Substitutions in a minibinder against Ruegeria MutT

Our target is DNA mismatch repair protein MutT from Ruegeria: MDFTGAKTALFLGRELLVIQRDARSDIPFPGYLDFPGGGKEPGETPVECALRETVEEVGLRLCAADLIWSRQYGQSWFFVALRPPEDVSLIRFGDEGQGWRLMRPQDYLSHSLAIPNFVARLRHYLSETGAI

We start from this 74-residue minibinder: MDDFFDELARRLAGLSDEELELDMPDFDEVSRRLDPEDSQAFARAVAEARDRRAQLELMRAFVEDYSRRRRARR

Co-folded model of the target and the binder:
């Protein structure tokens, strides 16, 4: 099993799109700030998984070139996508989660509802690109 | 091929604290593969953790325990 799923840190301009997780007691991190993504479907590559999950969850059709950075962490793929800030008008939130919003990456890194391994991975990206 | 949890438990057991922060799997993928009773227990353990490091350690410990219990049931 070479990977189980993919998550995409989606930047619209300088801001990170986050999804607030459902508040259900039967899932981990209820109410925490998530990124678009999810489990692979049979036969998918990591890129295909990331693109499919992004359109399913927030309605934005990315292409592979929009995925400007990627790293595999264990069985999870983590992508960073960059789109213009005006693409906020193209967001069509699906039904998974309580809603979505934009926030600065620095605010995510220090947020009490940030998911721990996403904080580490996002910091990894920002450090490699010289933003921190 | 060992099942998902056997492989995951072995991988996580070999990680340093720094590596665990990066390499812990996305917990939805873990949760959806758990039996319902254990999925509830997993969610509770994560919610009761005091900080990010504690959440990661609880998740590692949970996977190790779950893998052990599954092997005992096979």
């Amino acid at each position: 099993m070479d990977f189980t799923g993919a998550k995409t840190a989606l930047f619209l301009g300088r801001e990170l799109l986050v999804i607030q997780r459902d508040a259900r007691s039967d899932i981990p991190f209820p109410g925490y700030l998530d990124f678009p993504g999810g489990g692979k479907e049979p036969g998918e590559t990591p890129v295909e998984c990331a693109l499919r999950e992004t359109v399913e969850e927030v309605g934005l059709r990315l292409c592979a070139a929009d995925l400007i950075w990627s790293r595999q962490y264990g069985q999870s793929w983590f992508f960073v996508a960059l789109r213009p800030p005006e693409d906020v008008s193209l967001i069509r939130f699906g039904d998974e989660g309580q809603g979505w919003r934009l926030m600065r990456p620095q605010d995510y890194l220090s947020h009490s509802l940030a998911i721990p391994n996403f904080v580490a991975r996002l910091r990894h990206y920002l450090s490699e690109t010289g933003a921190i | 091929m060992d099942d998902f949890f056997d492989e995951l438990a072995r991988r996580l057991a070999g990680l340093s604290d720094e590596e665990l922060e990066l390499d812990m799997p996305d917990f939805d993928e873990v949760s959806r593969r758990l039996d319902p009773e254990d999925s509830q227990a997993f969610a509770r353990a994560v919610a009761e953790a005091r900080d990010r490091r504690a959440q990661l350690e609880l998740m590692r410990a949970f996977v190790e325990d779950y893998s052990r219990r599954r092997r005992a049931r096979r």

All structures and binding effects here are model predictions, and experiments might show something different.

1. If the binder takes on L22D/D23F/M24F, its predicted engagement with the target is impaired. In the parent sequence, Leu22 in helix 2 rests against target Tyr73, Ala120 and Arg121, Asp23 against Tyr73, and the backbone of Met24 hydrogen-bonds to Asn117 and Arg121. The variant has no reliable placement. Putting a charge where leucine packed may be costly, but three substitutions share the blame.

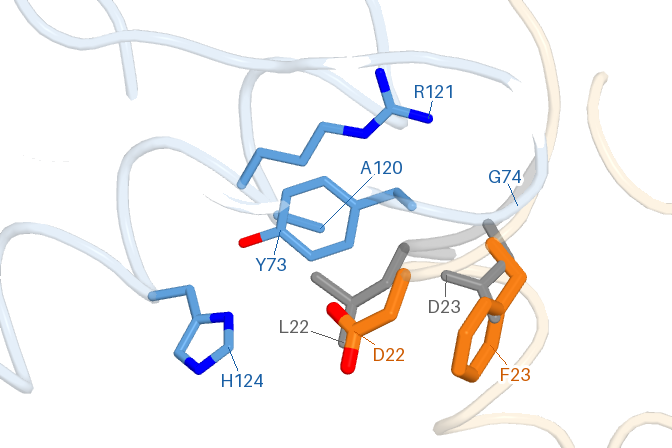
L22D and D23F are overlaid on the parent pose near target Tyr73, Ala120 and Arg121, with old side chains gray, new ones orange and target residues blue. The close-ups each come from a single predicted structure, whose polar contacts are dashed; the text goes by what most predictions agree on, which may be fewer bonds.

2. Predicted binding, given R11L/D23P/A43L, drops sharply. Binder Arg11 in helix 1 normally meets target Gln75, and Ala43 in helix 4 meets target Asp26 and Ile27. The model cannot confidently dock this variant. Proline might distort helix 2, or leucine might crowd position 43.

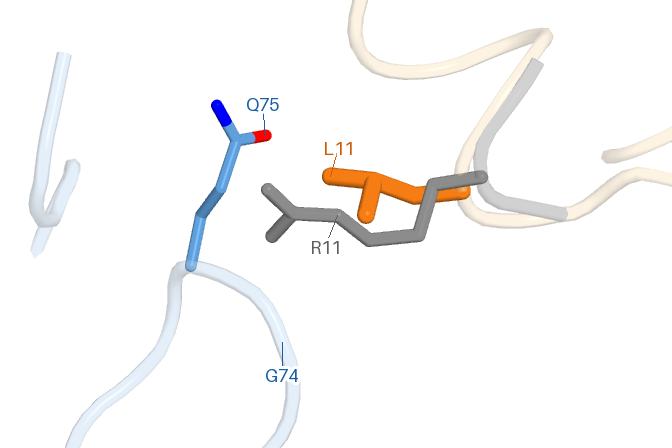
R11L is overlaid on the parent pose beside target Gly74 and Gln75.

3. Bottom line on D23M: much poorer predicted binding. Methionine might seem a natural partner for the ring of target Tyr73, where the binder's aspartate sits, yet no dependable pose emerges. The contacts do not explain this.

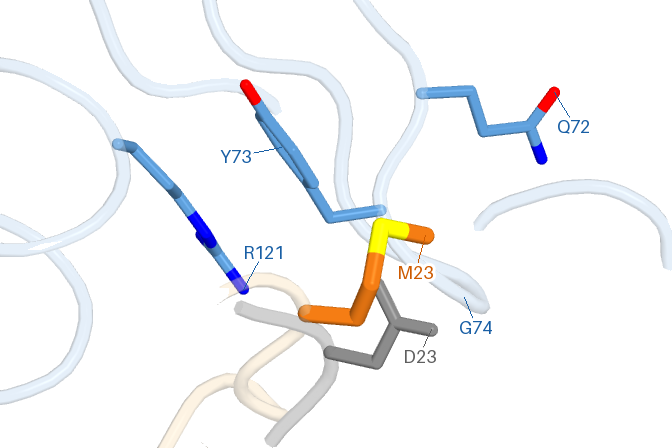
D23M is overlaid on the parent pose near target Gln72, Tyr73 and Arg121.

4. If we introduce E21I/D23M/A43V, we see tighter predicted binding. Binder Val43 keeps alanine's contacts with target Asp26 and Ile27 and also reaches Pro28. Met23 lies against Tyr73, while Ile21, like the glutamate before it, only grazes the target. Elsewhere, binder Phe4 gains target Gln75 and Arg33 gains Thr4, while Gln55 loosens from Phe29 and Pro116. Since D23M alone fares badly, one or both companions apparently make the difference. This becomes the parent sequence.

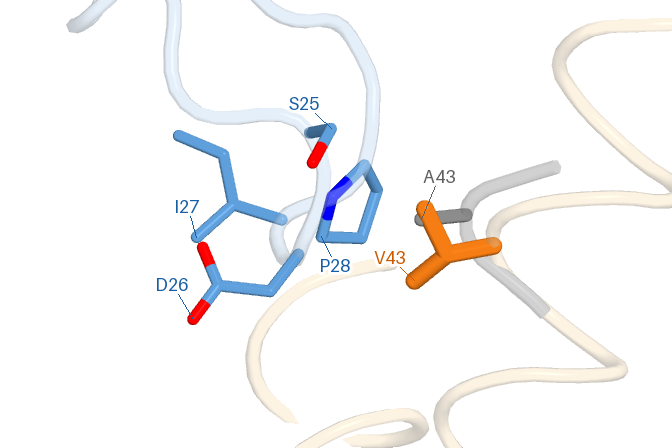
A43V is shown beside target Asp26, Ile27 and Pro28.

5. Per the model, R11A/I21L/L22V probably boosts affinity. Binder Leu21 now settles onto target Pro116 and Ala120, nonpolar partners that isoleucine only brushed. Val22 keeps Tyr73, Ala120 and the backbone hydrogen bond to Arg121, and adds His124. Ala11 gives up arginine's contact, by now with Gly74, while binder Phe4 gains a backbone hydrogen bond to Gln75 and Glu7 packs there too. A better fit of helix 2 is plausible, though not isolated. All three substitutions carry forward.

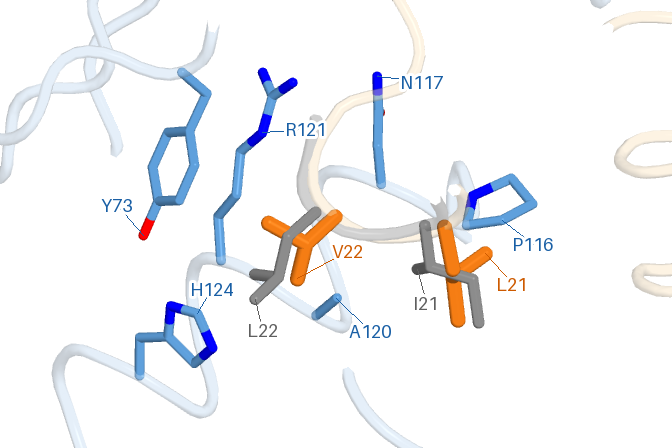
I21L and L22V are shown near target Tyr73, Pro116, Ala120 and His124.

6. Next is the binder carrying V43A, which is predicted to fall far short of the parent sequence. Removing two methyl groups from the side chain facing target Asp26, Ile27 and Pro28 leaves no trustworthy pose. This single reversion suggests that valine's extra nonpolar bulk matters to this design.

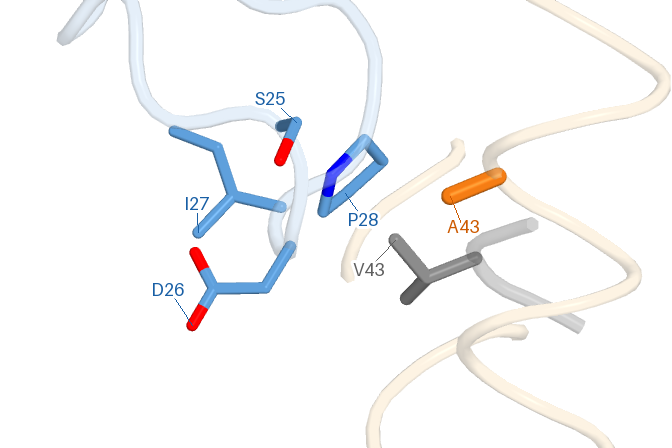
V43A is shown beside target Asp26, Ile27 and Pro28.

7. If the binder takes on E7D/L8V/M24Y, its engagement will likely be severely impaired. In helix 1, Glu7 leans on target Gln75 and Leu8 skims it. Loop residue Met24 packs against target Asn117, besides making its backbone hydrogen bonds. The variant's position is uncertain. Aspartate and valine are poorer helix formers, and tyrosine might displace the loop.

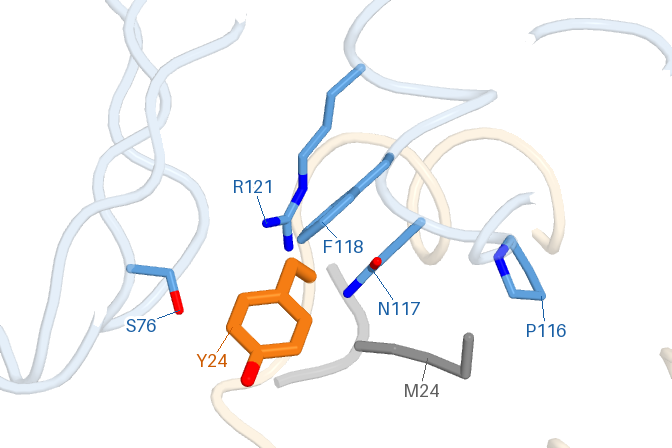
M24Y is overlaid on the parent pose near target Asn117, Phe118 and Arg121.

8. Computed binding, given D26S, falls steeply, with no convincing pose. The binder's Asp26, in the loop after helix 2, forms a salt bridge with target Arg121 in the starting design, but in the parent sequence it merely brushes Lys7, Ser76 and Asn117. Such light contacts hardly explain the loss; its charge or its influence on loop shape may matter.

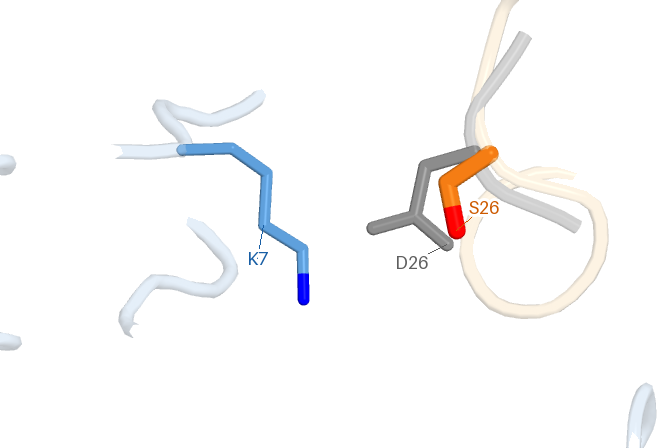
D26S is overlaid on the parent pose beside target Lys7.

9. Bottom line on F4A/E7A/P25N: far poorer predicted binding. Binder Phe4 covers target Thr4 and Gln75, and Glu7 also meets Gln75, so two alanines remove much of helix 1's contact surface. Binder Pro25 scarcely reaches Asn117, but may stiffen its own loop. Either loss could explain why the variant finds no clear pose.

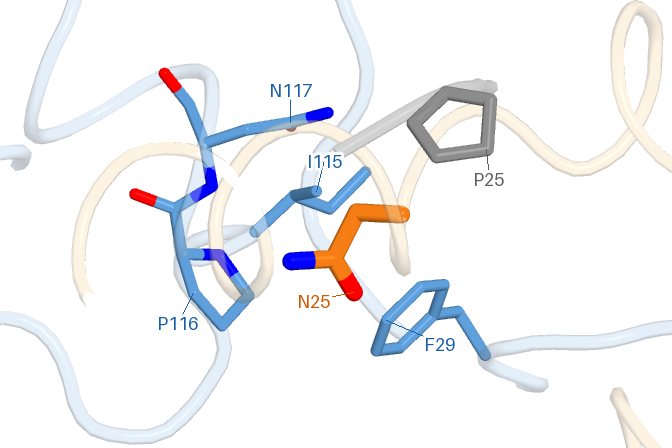
P25N is overlaid on the parent pose near target Phe29, Pro116 and Asn117.

10. If we introduce L21E/V22L/M23P, the model gives much looser binding and no secure placement. Two substitutions restore starting residues, including a charged glutamate where binder Leu21 covers target Pro116 and Ala120. The third replaces Met23, against target Tyr73, with a proline that could disturb the neighboring backbone hydrogen bonds.

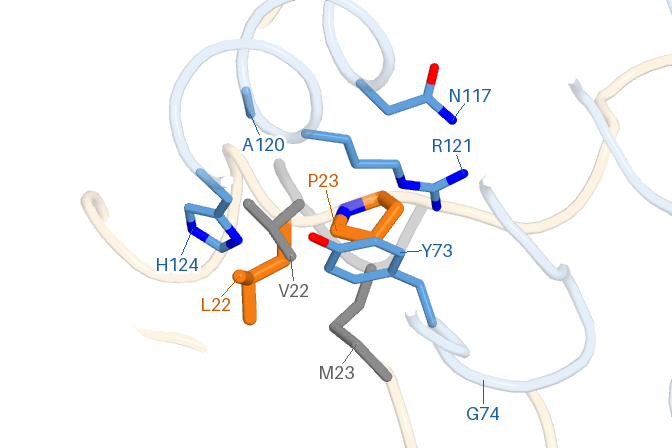
V22L and M23P are overlaid on the parent pose near target Tyr73, Arg121 and His124.

11. Per the model, E7A/L21Q/P25D probably lowers affinity a great deal, and the pose is again unresolved. The binder loses the Glu7 side chain beside target Gln75, puts a polar amide where Leu21 meets Pro116 and Ala120, and gives up its loop proline. Each resembles part of an earlier combination, but none has been tested alone.

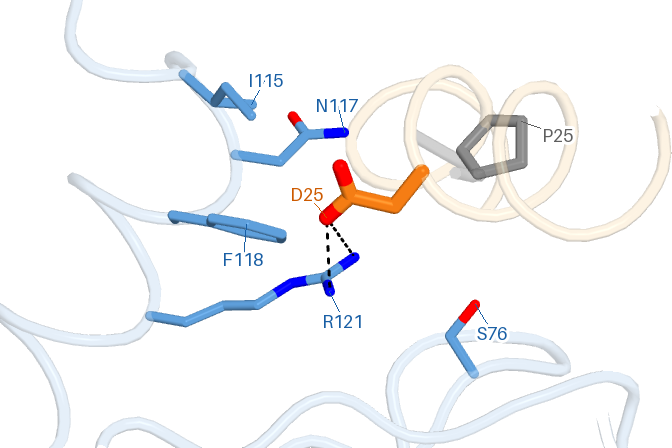
P25D is shown near target Asn117, Phe118 and Arg121.

12. Now take the binder carrying R33Q, which underperforms the parent sequence in predicted binding. Arg33, in helix 3, lies against target Thr4, whereas glutamine makes no lasting contact. Arginine's longer reach seems useful here, although its charge could also contribute.

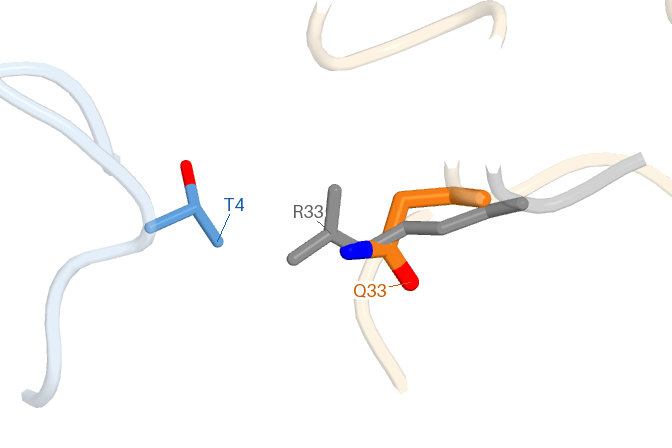
R33Q is shown beside target Thr4.

13. If the binder takes on M23K, its engagement is expected to be badly impaired. Lysine replaces the methionine against target Tyr73, and no credible pose remains. A positive charge near target Arg121 may be unwelcome. Still, methionine itself fares badly in the starting design, so this position seems to depend on context.

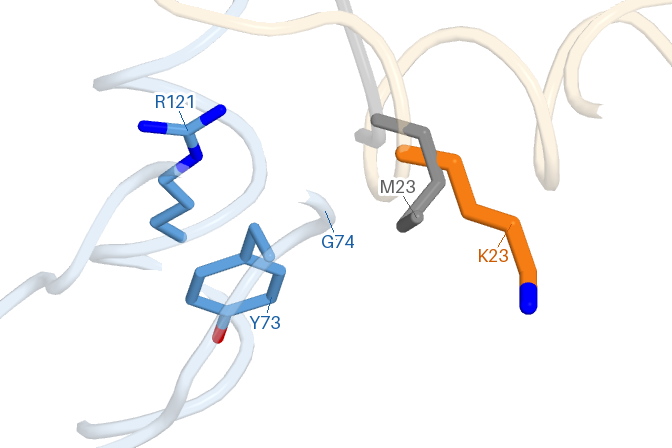
M23K is shown near target Tyr73, Gly74 and Arg121.

14. Predicted binding, given A11Y, rises. Binder Ala11 has no steady partner, while tyrosine spans the gap to target Gly74 and Gln75. A flat ring plausibly suits the backbone that glycine leaves exposed. Binder Phe4 and Glu7 exchange their Gln75 contacts for Met1. Tyr11 joins the parent sequence.

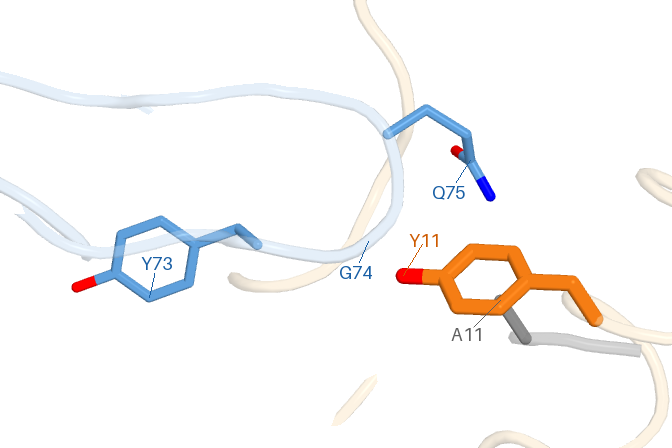
A11Y is shown beside target Tyr73, Gly74 and Gln75.

15. Bottom line on L8R/R33Q/V43L: much poorer computed binding, without a well-defined pose. Binder Leu8 only skims target Met1 and Gln75, and may mainly support the binder's fold. R33Q is already unfavorable alone, and leucine may be too large for Val43's place against target Asp26, Ile27 and Pro28. We cannot separate these effects.

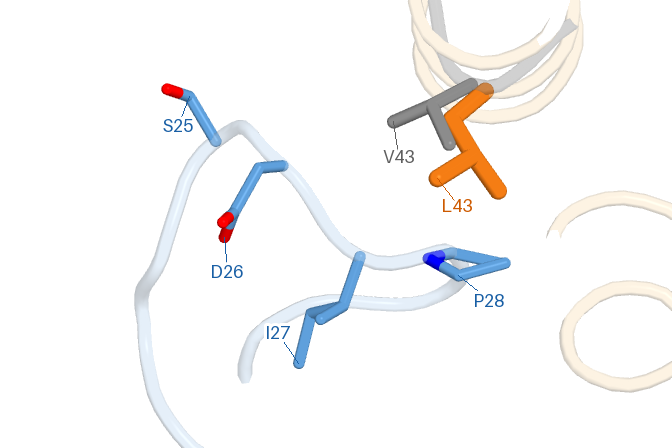
V43L is overlaid on the parent pose beside target Asp26, Ile27 and Pro28.

16. If we introduce V22E, we see far looser predicted binding. Binder Val22 nestles among target Tyr73, Ala120 and His124, with its backbone bonded to Arg121. With glutamate, the binder adopts a different pose and this position has no stable contact. The site appears to want nonpolar packing, despite the nearby arginine.

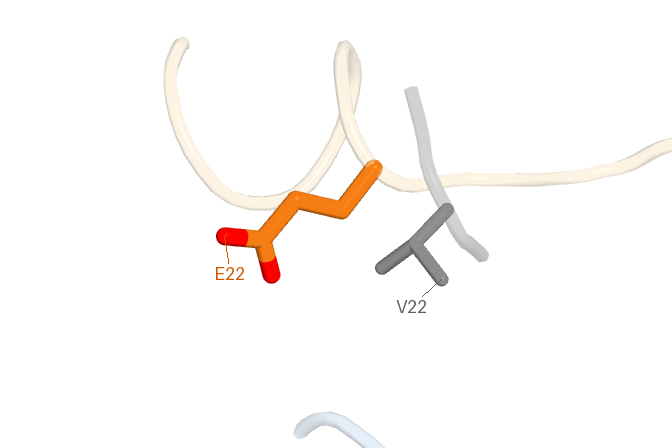
V22E is shown with the parent binder overlaid on the new pose, with no target residue close enough to draw.

17. Per the model, V22D/M24S/E29D probably lowers affinity greatly. The pose changes and all three binder positions disengage. Gone are Val22's packing, Met24's backbone bonds to target Asn117 and Arg121, and Glu29's contact with Thr4 and hydrogen bond to the Gly39 backbone. Given V22E, the acid at position 22 might suffice to explain this.

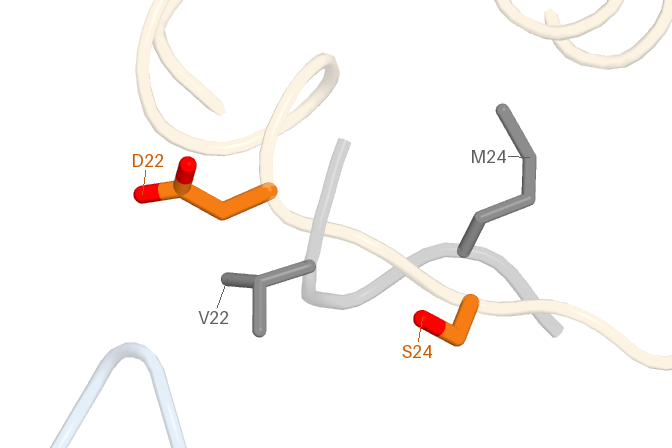
V22D and M24S are shown with the parent binder overlaid on the new pose, with no target residue close enough to draw.

18. Here is the binder carrying V22I/D28A/Q55N, which trails the parent sequence badly in predicted binding. In an altered pose, binder Ile22 only grazes target Ala120, and Asn55 loses glutamine's faint contacts with Phe29 and Pro116. Ala28 cannot form the salt bridge that Asp28 makes with target Arg21. That loss may outweigh relief from repulsion by target Asp34, though it is not isolated.

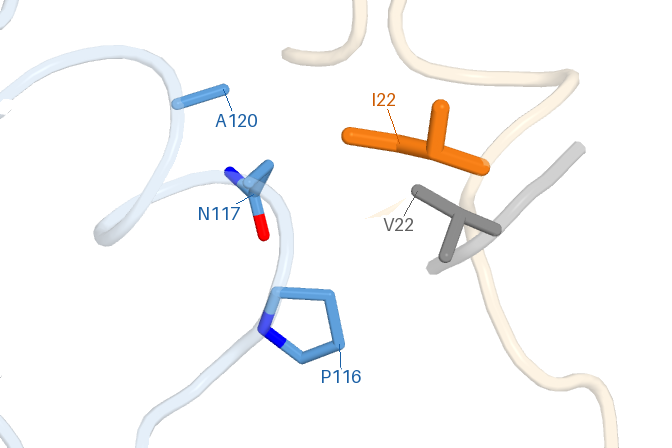
V22I is shown with the parent binder overlaid on the new pose, near target Pro116, Asn117 and Ala120.

The best design is variant 14, which differs from the start by R11Y/E21L/L22V/D23M/A43V. It has a confidently modelled interface and is predicted to bind far better than the starting design: MDDFFDELARYLAGLSDEELLVMMPDFDEVSRRLDPEDSQAFVRAVAEARDRRAQLELMRAFVEDYSRRRRARR

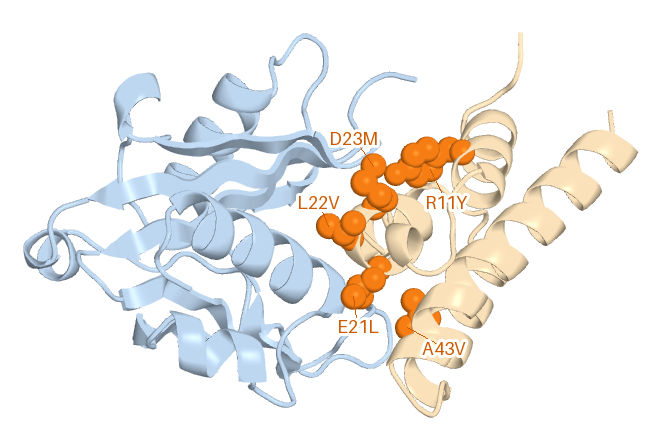
The final complex has the target in pale blue, the binder in pale orange and the side chains that differ from the start as orange spheres.

So what does this target want? The predictions favor nonpolar side chains on binder helix 2: Leu21 against target Pro116 and Ala120, Val22 among Tyr73, Ala120 and His124, and, in this context, Met23 against Tyr73. The backbone at positions 22 and 24 supplies hydrogen bonds to target Arg121 and Asn117. The target's loop from Asp26 to Phe29 is held by binder Val43, Phe27 and Ser31, while binder Tyr11 covers Gly74 and Gln75, and Phe4 and Arg33 meet Thr4. The favored design also keeps three acids: Asp28 paired with target Arg21, Glu29 bonded to Gly39, and the binder's own Asp26, whose role is unclear.

Single substitutions argue against glutamate at binder position 22, lysine at 23, serine at 26, glutamine at 33 and alanine at 43. Polar residues at 21, proline at 23, replacement of Pro25 and leucine at 43 also look unfavorable in the predictions, but only on the evidence of combined substitutions.